# Side-chain swaps in a minibinder against RecX

The binder covers a mostly helical surface on the regulatory protein RecX from Geobacteraceae. A helix near the start of the target chain presents alanines, leucines and a phenylalanine, with a loop tyrosine alongside. Past the end of that helix the surface becomes charged, mixing several arginines with acidic side chains.

The target sequence, which may be one domain of the protein: MEDEAAVFASALRLLARRDHSCHELERKLRSKGTPSGVIASVLERLAGLGYLDDRRFAERWAESAVAGMRCVGPRLRLELVRRGISEQIVSEVTAELLAVHEESDILTELLNRRFPDYSASRATQKETRRIIHYLQRRGFSIQAIMQALRATEGS

The starting minibinder, 66 residues long: SEEEEARVRAAELQVPLARALREFKRYDTKPSPEEKEKLRKILEEFAASIDPDEELIKQIRELLSK

Structure prediction before any mutation:
């Protein structure tokens, strides 16, 4: 525990398993009882080596979340903030995603995969409300949701 | 100590190897010839390091063969 080299090696093993934000790694080291001075030194060294980079983390995390259709928009911003990403980085990363990914395209793919049998003309109001709530929780705008659901009428 | 330094070096080498495996697997892509050469050099040193992760070595060799 007191040996900074051992803490540094342990942190490298965590990073080998997956990328971490600085905040996430700090929390893990603190939970193991590592003194705050040692944590600060280890995080600084890792950042200097390029193994900790909150921008890179945010870019990869956000891209993964969108590609996996897990969250977008306000929900994506919330998840990045929860991981300790600065507001400036959150804003820049989410703006970059909007330049490449259309919300409607992601939503259409999610509907086809998750609710392949949904038809706006045949579904009950209860079924439709459930789907709307599901999509809103992931961060899709109500405008995009309603447009995508209406597109199922021709099925 | 020398053992501690060796363990730190092994862990340092493991990070870029594990990242590469995740990135190329995630995007279903192949590394370029330049990326393969870079990974081969890292893998060679990692394989010779203290207590290397044998499964990681196997997976990187698989990546480099395709």
């Amino acid at each position: 525990m007191e040996d900074e080299a051992a803490v540094f090696a342990s942190a490298l093993r965590l990073l080998a398993r997956r990328d971490h934000s600085c905040h996430e790694l700090e929390r893990k080291l603190r939970s193991k009882g590592t003194p705050s001075g040692v944590i600060a030194s280890v995080l600084e060294r890792l950042a200097g080596l390029g193994y900790l980079d909150d921008r890179r983390f945010a870019e990869r995390w956000a891209e993964s979340a969108v590609a996996g259709m897990r969250c977008v928009g306000p929900r994506l911003r919330l998840e990045l903030v929860r991981r300790g990403i600065s507001e400036q980085i959150v804003s820049e990363v989410t703006a970059e995603l909007l330049a490449v990914h259309e919300e409607s395209d992601i939503l259409t793919e999610l509907l086809n995969r998750r609710f392949p049998d949904y038809s706006a003309s045949r579904a009950t109001q209860k079924e439709t409300r459930r789907i709307i709530h599901y999509l809103q929780r992931r961060g899709f705008s109500i405008q995009a949701i309603m447009q995508a659901l209406r597109a199922t009428e021709g099925s | 100590s020398e053992e501690e330094e060796a363990r730190v070096r092994a862990a340092e080498l493991q990070v870029p190897l594990a990242r590469a495996l995740r990135e190329f697997k995630r995007y279903d892509t192949k590394p370029s010839p330049e990326e393969k050469e870079k990974l081969r050099k890292i893998l060679e040193e990692f394989a010779a390091s203290i207590d290397p992760d044998e499964e990681l070595i196997k997976q990187i060799r698989e990546l480099l063969s395709k």

Each round makes one or two swaps in the reference, meaning the best design so far. All structures and all gains or losses in binding come from computation, not from experiment.

## Round 1: R19K

With R19K, the design is expected to be a weaker binder. Arg19, on the binder's first helix, forms a salt bridge with target Asp19 and a hydrogen bond to the backbone of target Tyr51, despite lying against the like-charged target Arg56. The lysine variant cannot be placed reliably on the target. Since lysine keeps the charge, positive charge alone seems insufficient here.

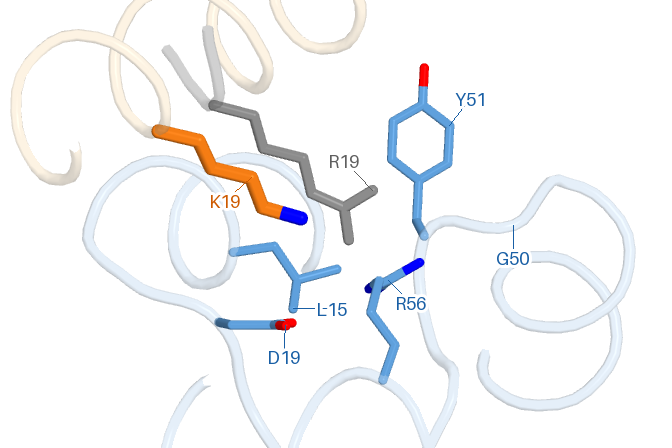
R19K, with the old side chain in gray, the new one in orange, and target residues including Asp19, Tyr51 and Arg56 in blue. Dashes in these pictures mark polar contacts in a single prediction; only those that persist from model to model count as bonds in the text.

## Round 2: V15L

V15L is expected to help. Binder Val15, midway along the first helix, rests against target Leu12, Ala16 and Tyr51. Leucine keeps the last two and reaches target Leu15 in place of Leu12, so the longer side chain probably fills this nonpolar patch better.

Nearby, binder Ala11 gains contact with target Ala9, binder Arg19 settles against target Tyr51, and binder Arg22 adds a hydrogen bond to the backbone of target Leu15. Binder Glu12 loses its backbone hydrogen bond to target Tyr51. V15L enters the reference.

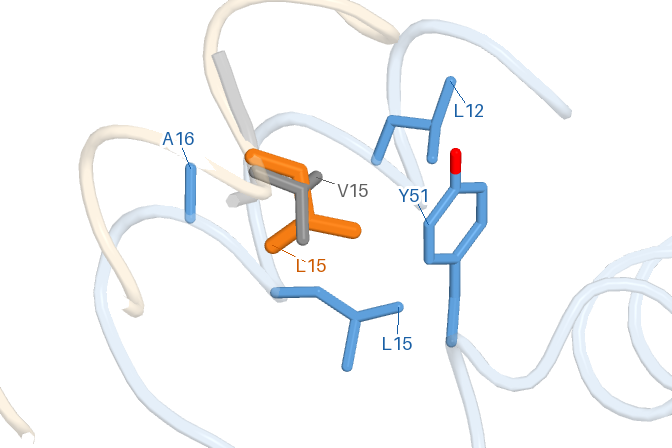
V15L beside target Leu12, Leu15, Ala16 and Tyr51.

## Round 3: L15I and R22V

Together, L15I and R22V are expected to hurt badly. In the reference, binder Arg22 hydrogen-bonds to the backbone of target Leu15, Ala16 and Arg17, lies against Arg18 and pairs with Asp19. Valine can make none of these polar links, while isoleucine changes the branching of the side chain in the nonpolar patch. The variant has no dependable placement, and the two effects cannot be separated.

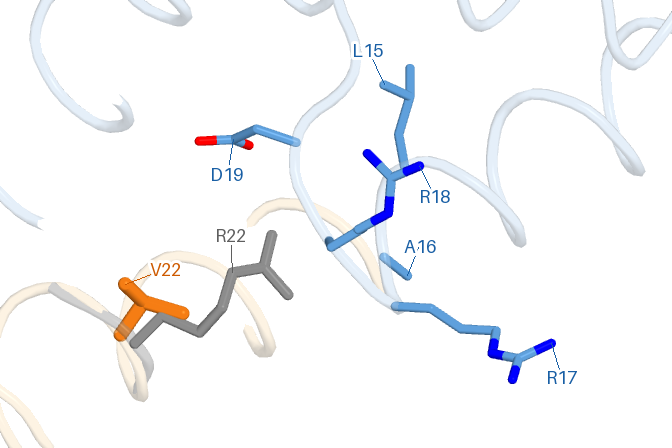
R22V, with the variant laid onto the earlier design's pose, near target Leu15 through Asp19.

## Round 4: E4M

E4M is expected to give a stronger binder. Glu4, near the start of the binder's first helix, sits close to another negative charge, target Asp3. Methionine instead lies against target Ala5 and Ala6. The gain may come from relieved repulsion, new nonpolar contact or both. The reference now carries E4M and V15L.

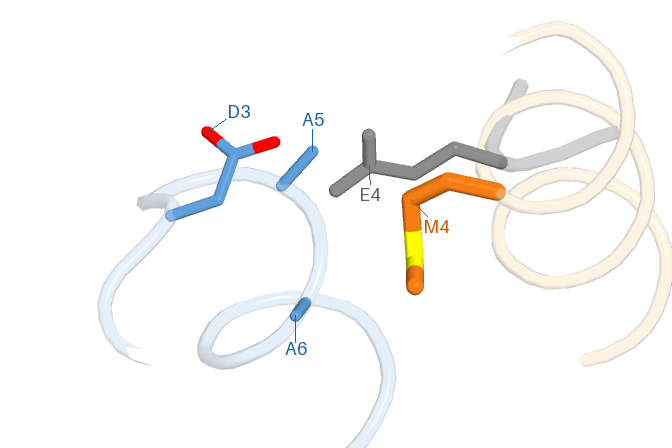
E4M with target Asp3, Ala5 and Ala6.

## Round 5: E54D

The swap E54D is expected to hurt. Position 54 is on the binder's third helix, and neither side chain makes lasting contact with the target, so the contacts do not explain the result. Aspartate's lower preference for helices is one possible cause.

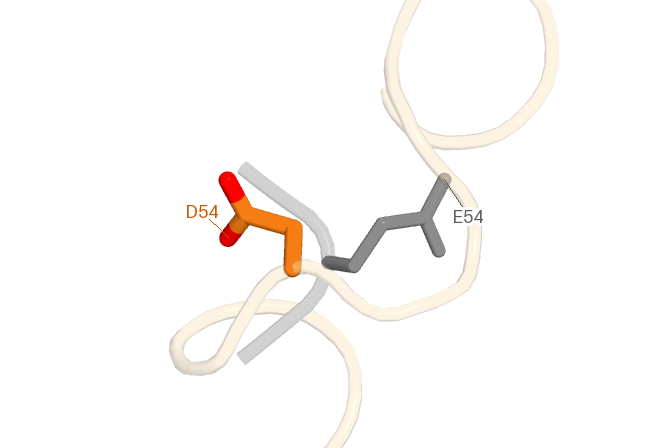
E54D, with no target residue near enough to draw.

## Round 6: E12S and E23K

A design carrying E12S and E23K is expected to be a weaker binder. Binder Glu12 lies against target Leu12, which the shorter serine only grazes. Binder Glu23 forms a salt bridge with target Arg60, whereas lysine reverses the charge and finds no steady partner. Either swap could be responsible.

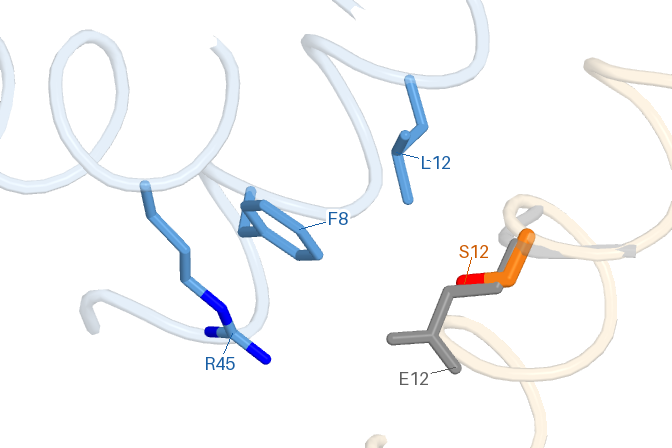
E12S near target Phe8, Leu12 and Arg45.

## Round 7: E55K

E55K is expected to make little difference. Neither glutamate nor lysine keeps contact with the target from this spot on the binder's third helix, which probably explains why the charge reversal is tolerated. The reference retains Glu55.

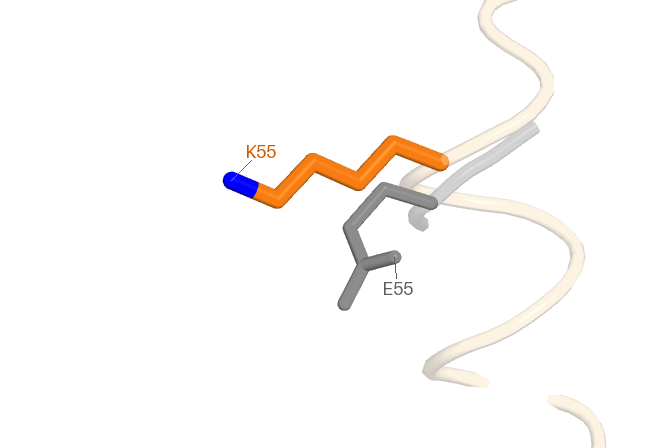
E55K, with no target residue within drawing distance.

## Round 8: R19E

R19E is expected to produce a much weaker binder. The arginine's links to target Asp19 and Tyr51 disappear, and glutamate only brushes target Arg60. Binder Arg22 also loses its salt bridge with target Asp19, and binder Tyr27 its hydrogen bond to target Glu63. A negative charge near target Asp19 plausibly unsettles this whole end of the interface.

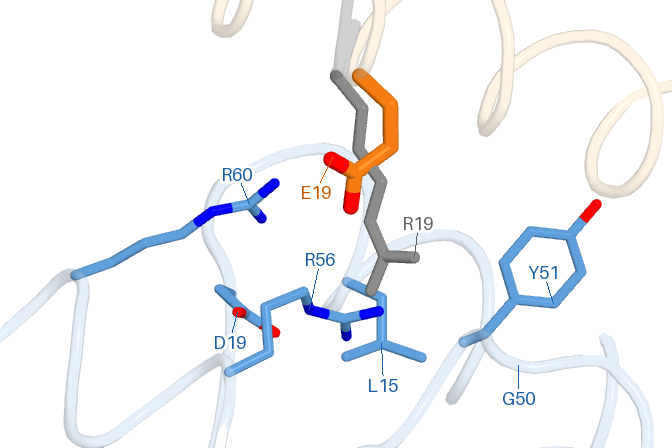
R19E among target residues including Asp19, Tyr51, Arg56 and Arg60.

## Round 9: Q14E

Binding is expected to stay about the same with Q14E. Glutamine and glutamate have similar shapes, and both rest against target Ala16, so the added charge on the binder appears to matter little. The swap is not kept.

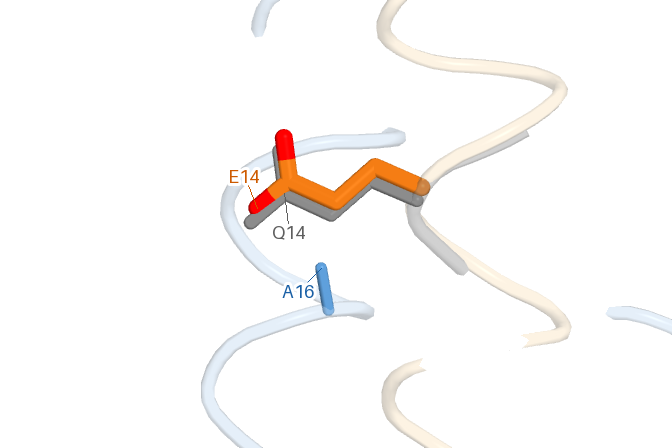
Q14E next to target Ala16.

## Round 10: R22N

R22N is expected to hurt. Asparagine makes no lasting target contact, giving up the arginine's backbone hydrogen bonds, its contact with target Arg18 and its salt bridge with target Asp19. The bond between binder Tyr27 and target Glu63 goes too. Although polar, asparagine is probably too short to reach the end of the target helix.

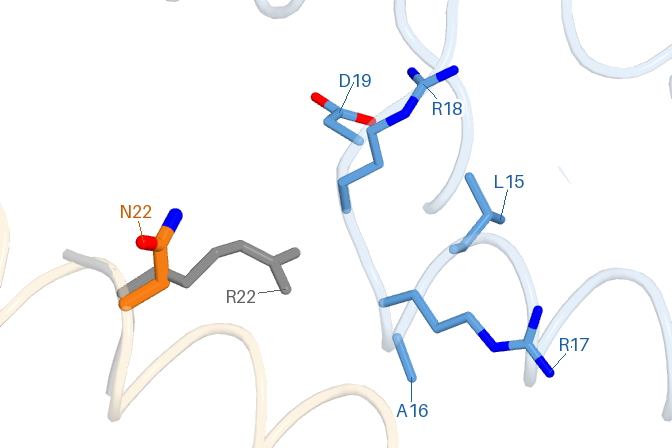
R22N with target Leu15, Ala16, Arg17, Arg18 and Asp19.

## Round 11: R19L and E23F

Combining R19L with E23F is expected to make a far weaker binder. Two nonpolar side chains replace the binder's salt-bridge partners for target Asp19 and Arg60, and leucine cannot reproduce the hydrogen bond to the backbone of target Tyr51. No reliable bound arrangement emerges, so the new contacts and each swap's share of the loss are unknown.

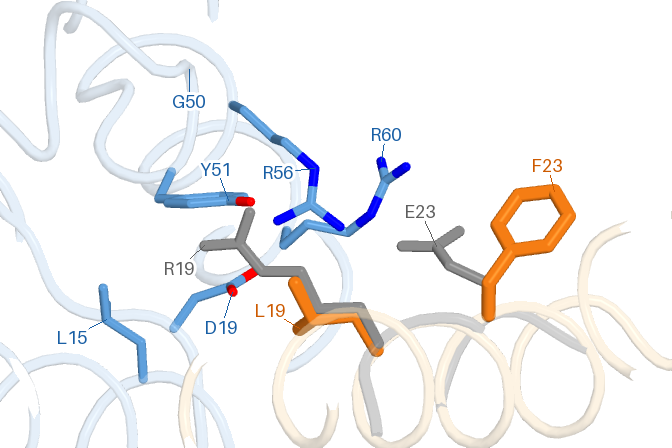
R19L and E23F, with the variant laid onto the earlier design's pose, near target Asp19, Tyr51, Arg56 and Arg60.

## Round 12: R22F

R22F is expected to hurt severely. Phenylalanine is large, but it has neither the hydrogen-bond donors nor the charge that binder Arg22 offers to the target backbone and Asp19. The variant's position on the target is uncertain, and the result suggests that bulk cannot stand in for this polar chemistry.

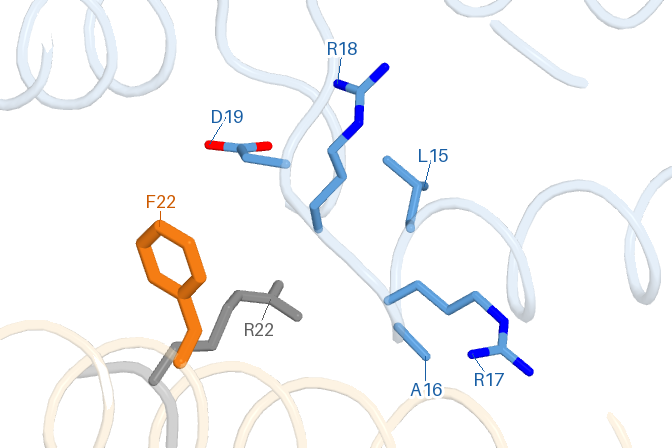
R22F alongside target Leu15 through Asp19.

## Round 13: E23N

E23N is expected to leave binding roughly unchanged. The salt bridge from binder Glu23 to target Arg60 gives way to a glancing contact, suggesting that this ion pair contributes little overall. Its loss alone is therefore unlikely to explain rounds 6 and 11. Glu23 stays in the reference.

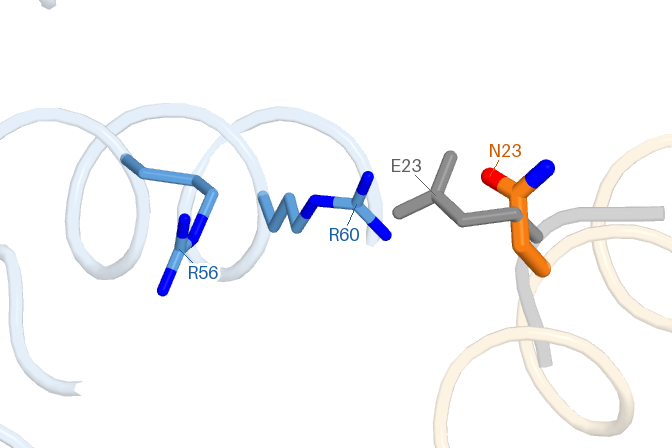
E23N near target Arg56 and Arg60.

## Round 14: E12R and R22E

With both E12R and R22E, the design is expected to be a much weaker binder. One charge reversal affects the binder residue beside target Leu12. The other removes the hydrogen-bond donors of binder Arg22 and puts an acid where target Asp19 had a positive partner. The complex cannot be modelled with confidence, and this round alone cannot divide the blame.

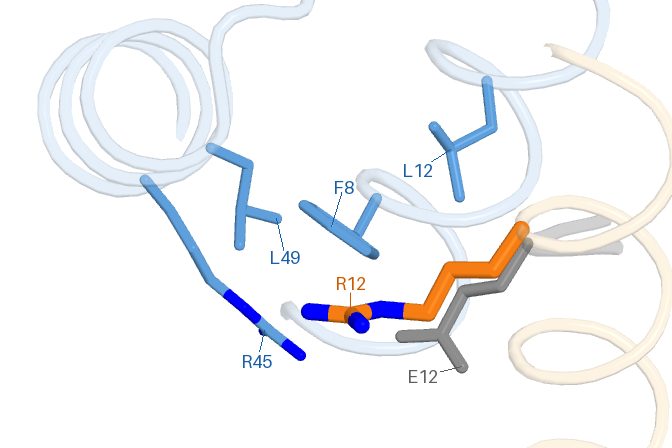
E12R with target Phe8, Leu12, Arg45 and Leu49.

## Round 15: E12R

On its own, E12R is expected to hurt. The new arginine keeps contact with target Leu12 and adds Phe8, but it comes close to target Arg45, where repulsion may outweigh the extra contact. The loss is smaller than in round 14, which points to a further cost from R22E there.

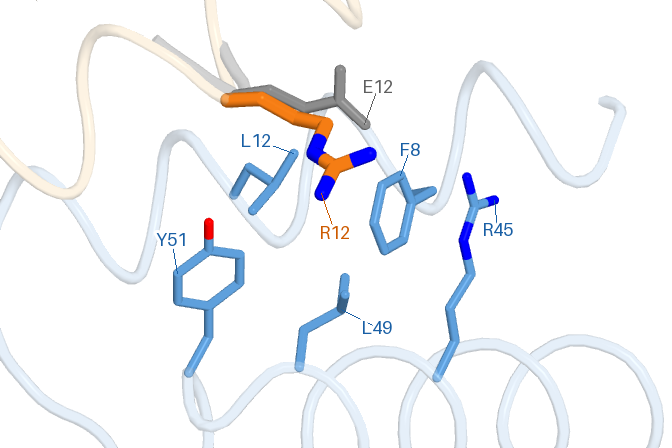
E12R amid target Phe8, Leu12, Arg45, Leu49 and Tyr51.

## Round 16: P16I and R19M

Together, P16I and R19M are expected to help. Binder Pro16 has no steady target contact, whereas Ile16 lies against target Tyr51, as does Met19. Binder Glu12 shifts from target Leu12 to the same tyrosine, touching it and forming a hydrogen bond. In exchange, both salt bridges to target Asp19 are lost, along with the hydrogen bonds from binder Arg19 and Tyr27.

Nonpolar contact around the tyrosine may repay those losses, and removing a proline may steady the binder's first helix. Neither swap is tested alone, so the credit belongs to the pair. Both join E4M and V15L in the reference.

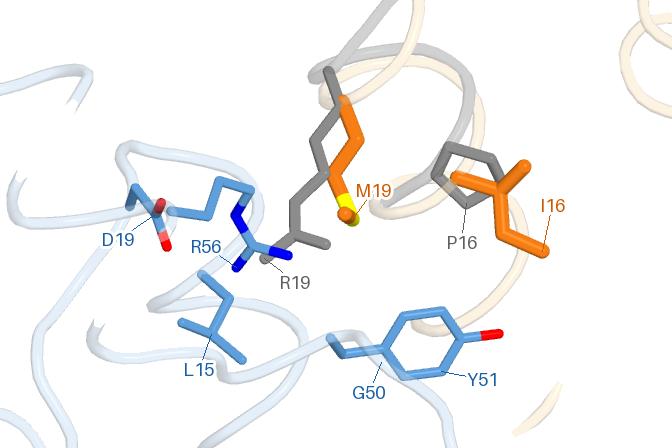
P16I and R19M with target Leu15, Asp19, Gly50, Tyr51 and Arg56.

## Round 17: R22E

A far weaker binder is expected from R22E. In this reference, binder Arg22 no longer pairs with target Asp19, but it still hydrogen-bonds to the backbone of target Leu15 and Ala16 and rests against Arg18. Glutamate loses all of this and only skims target Arg60. A new salt bridge from binder Arg26 to target Glu63 does not compensate. The exposed carbonyl oxygens at the end of a helix generally suit a positive donor, which likely explains the preference for arginine.

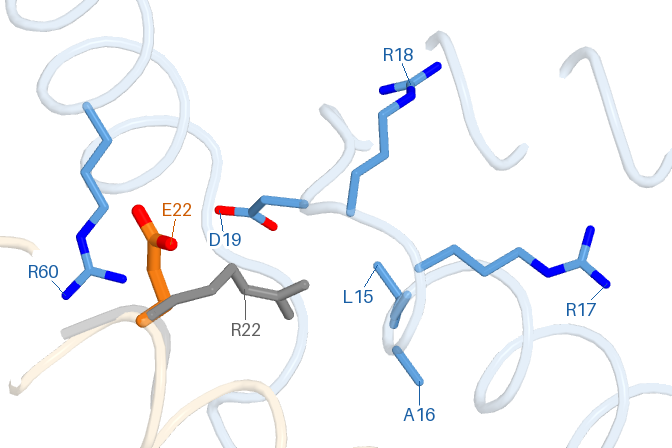
R22E with target Leu15 through Asp19, and Arg60.

## Round 18: M4Y and E12V

The pair M4Y and E12V is expected to hurt greatly. Binder Tyr4 keeps contact with target Ala6 but trades Ala5 for Asp3. Binder Val12 has only faint contact with target Leu12 and Tyr51, and cannot make the glutamate's hydrogen bond. Binder Arg7 also ends up near the like-charged target Arg13. Any of these changes may contribute.

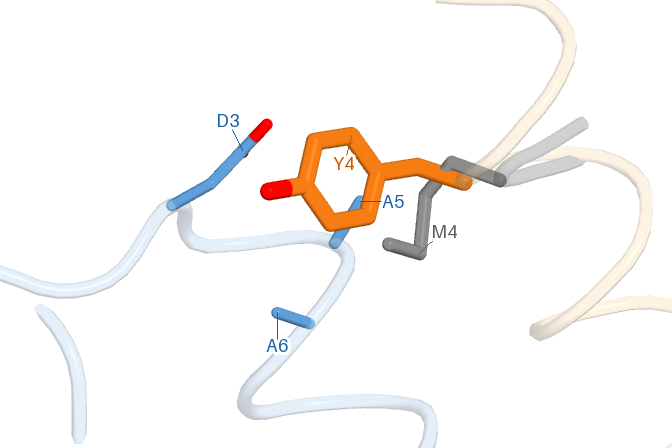
M4Y beside target Asp3, Ala5 and Ala6.

## Round 19: Q14F

Q14F is expected to yield a weaker binder. Phenylalanine keeps the glutamine's contact with target Ala16 and adds one with target Arg13, so the contacts offer no clear reason for the loss. The reference keeps Gln14.

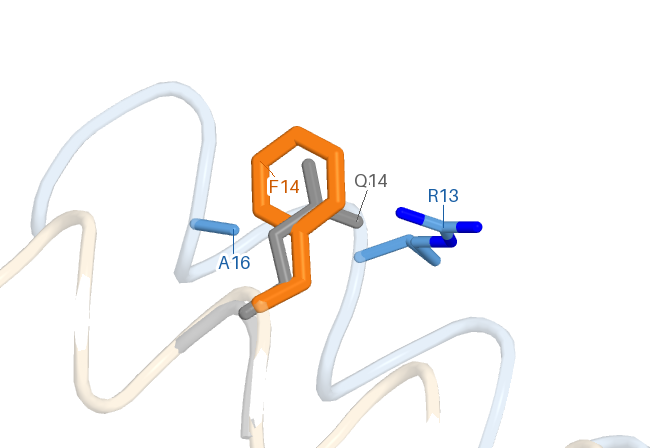
Q14F with target Arg13 and Ala16.

## The design with E4M, V15L, P16I and R19M

The best design overall is the reference from round 16, which is expected to be a much stronger binder than the starting design. Its interface is predicted with confidence.

Its sequence: SEEMEARVRAAELQLILAMALREFKRYDTKPSPEEKEKLRKILEEFAASIDPDEELIKQIRELLSK

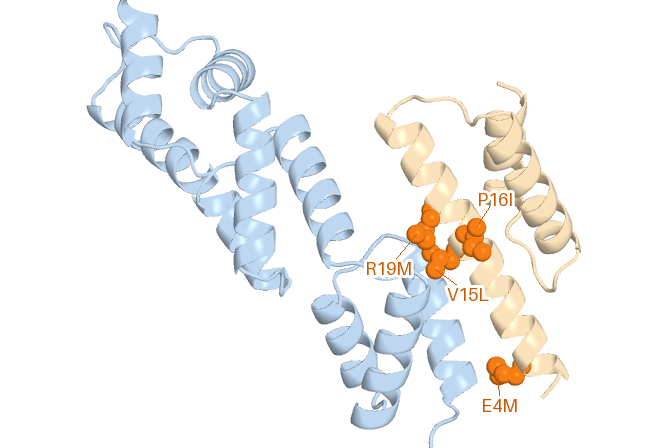
The whole final complex, with the target in pale blue, the binder in pale orange, and the side chains that differ from the start as orange spheres.

## What this target wants from a binder

The predictions favor a binder helix with a largely nonpolar face. Binder Met4 covers target Ala5 and Ala6, while binder Val8, Ala11 and Ala18, none of them varied, follow the target helix. Binder Leu15 fits among target Leu15, Ala16 and Tyr51. Binder Ile16 and Met19, favored as a pair, also gather around that tyrosine.

Among the binder's polar positions, the clearest predicted preference is for arginine at 22, where a long, positive side chain donates hydrogen bonds to the target backbone. Glutamate is favored at 12, where it bonds to target Tyr51, although only arginine is tested alone against it. Salt bridges appear less essential: the best design has none with target Asp19, and the one with target Arg60 can go at little predicted cost.

The predictions argue against short, aromatic or acidic side chains at binder position 22, lysine or glutamate at 19, arginine at 12, phenylalanine at 14 and aspartate at 54. They also favor keeping glutamate out of binder position 4, beside target Asp3.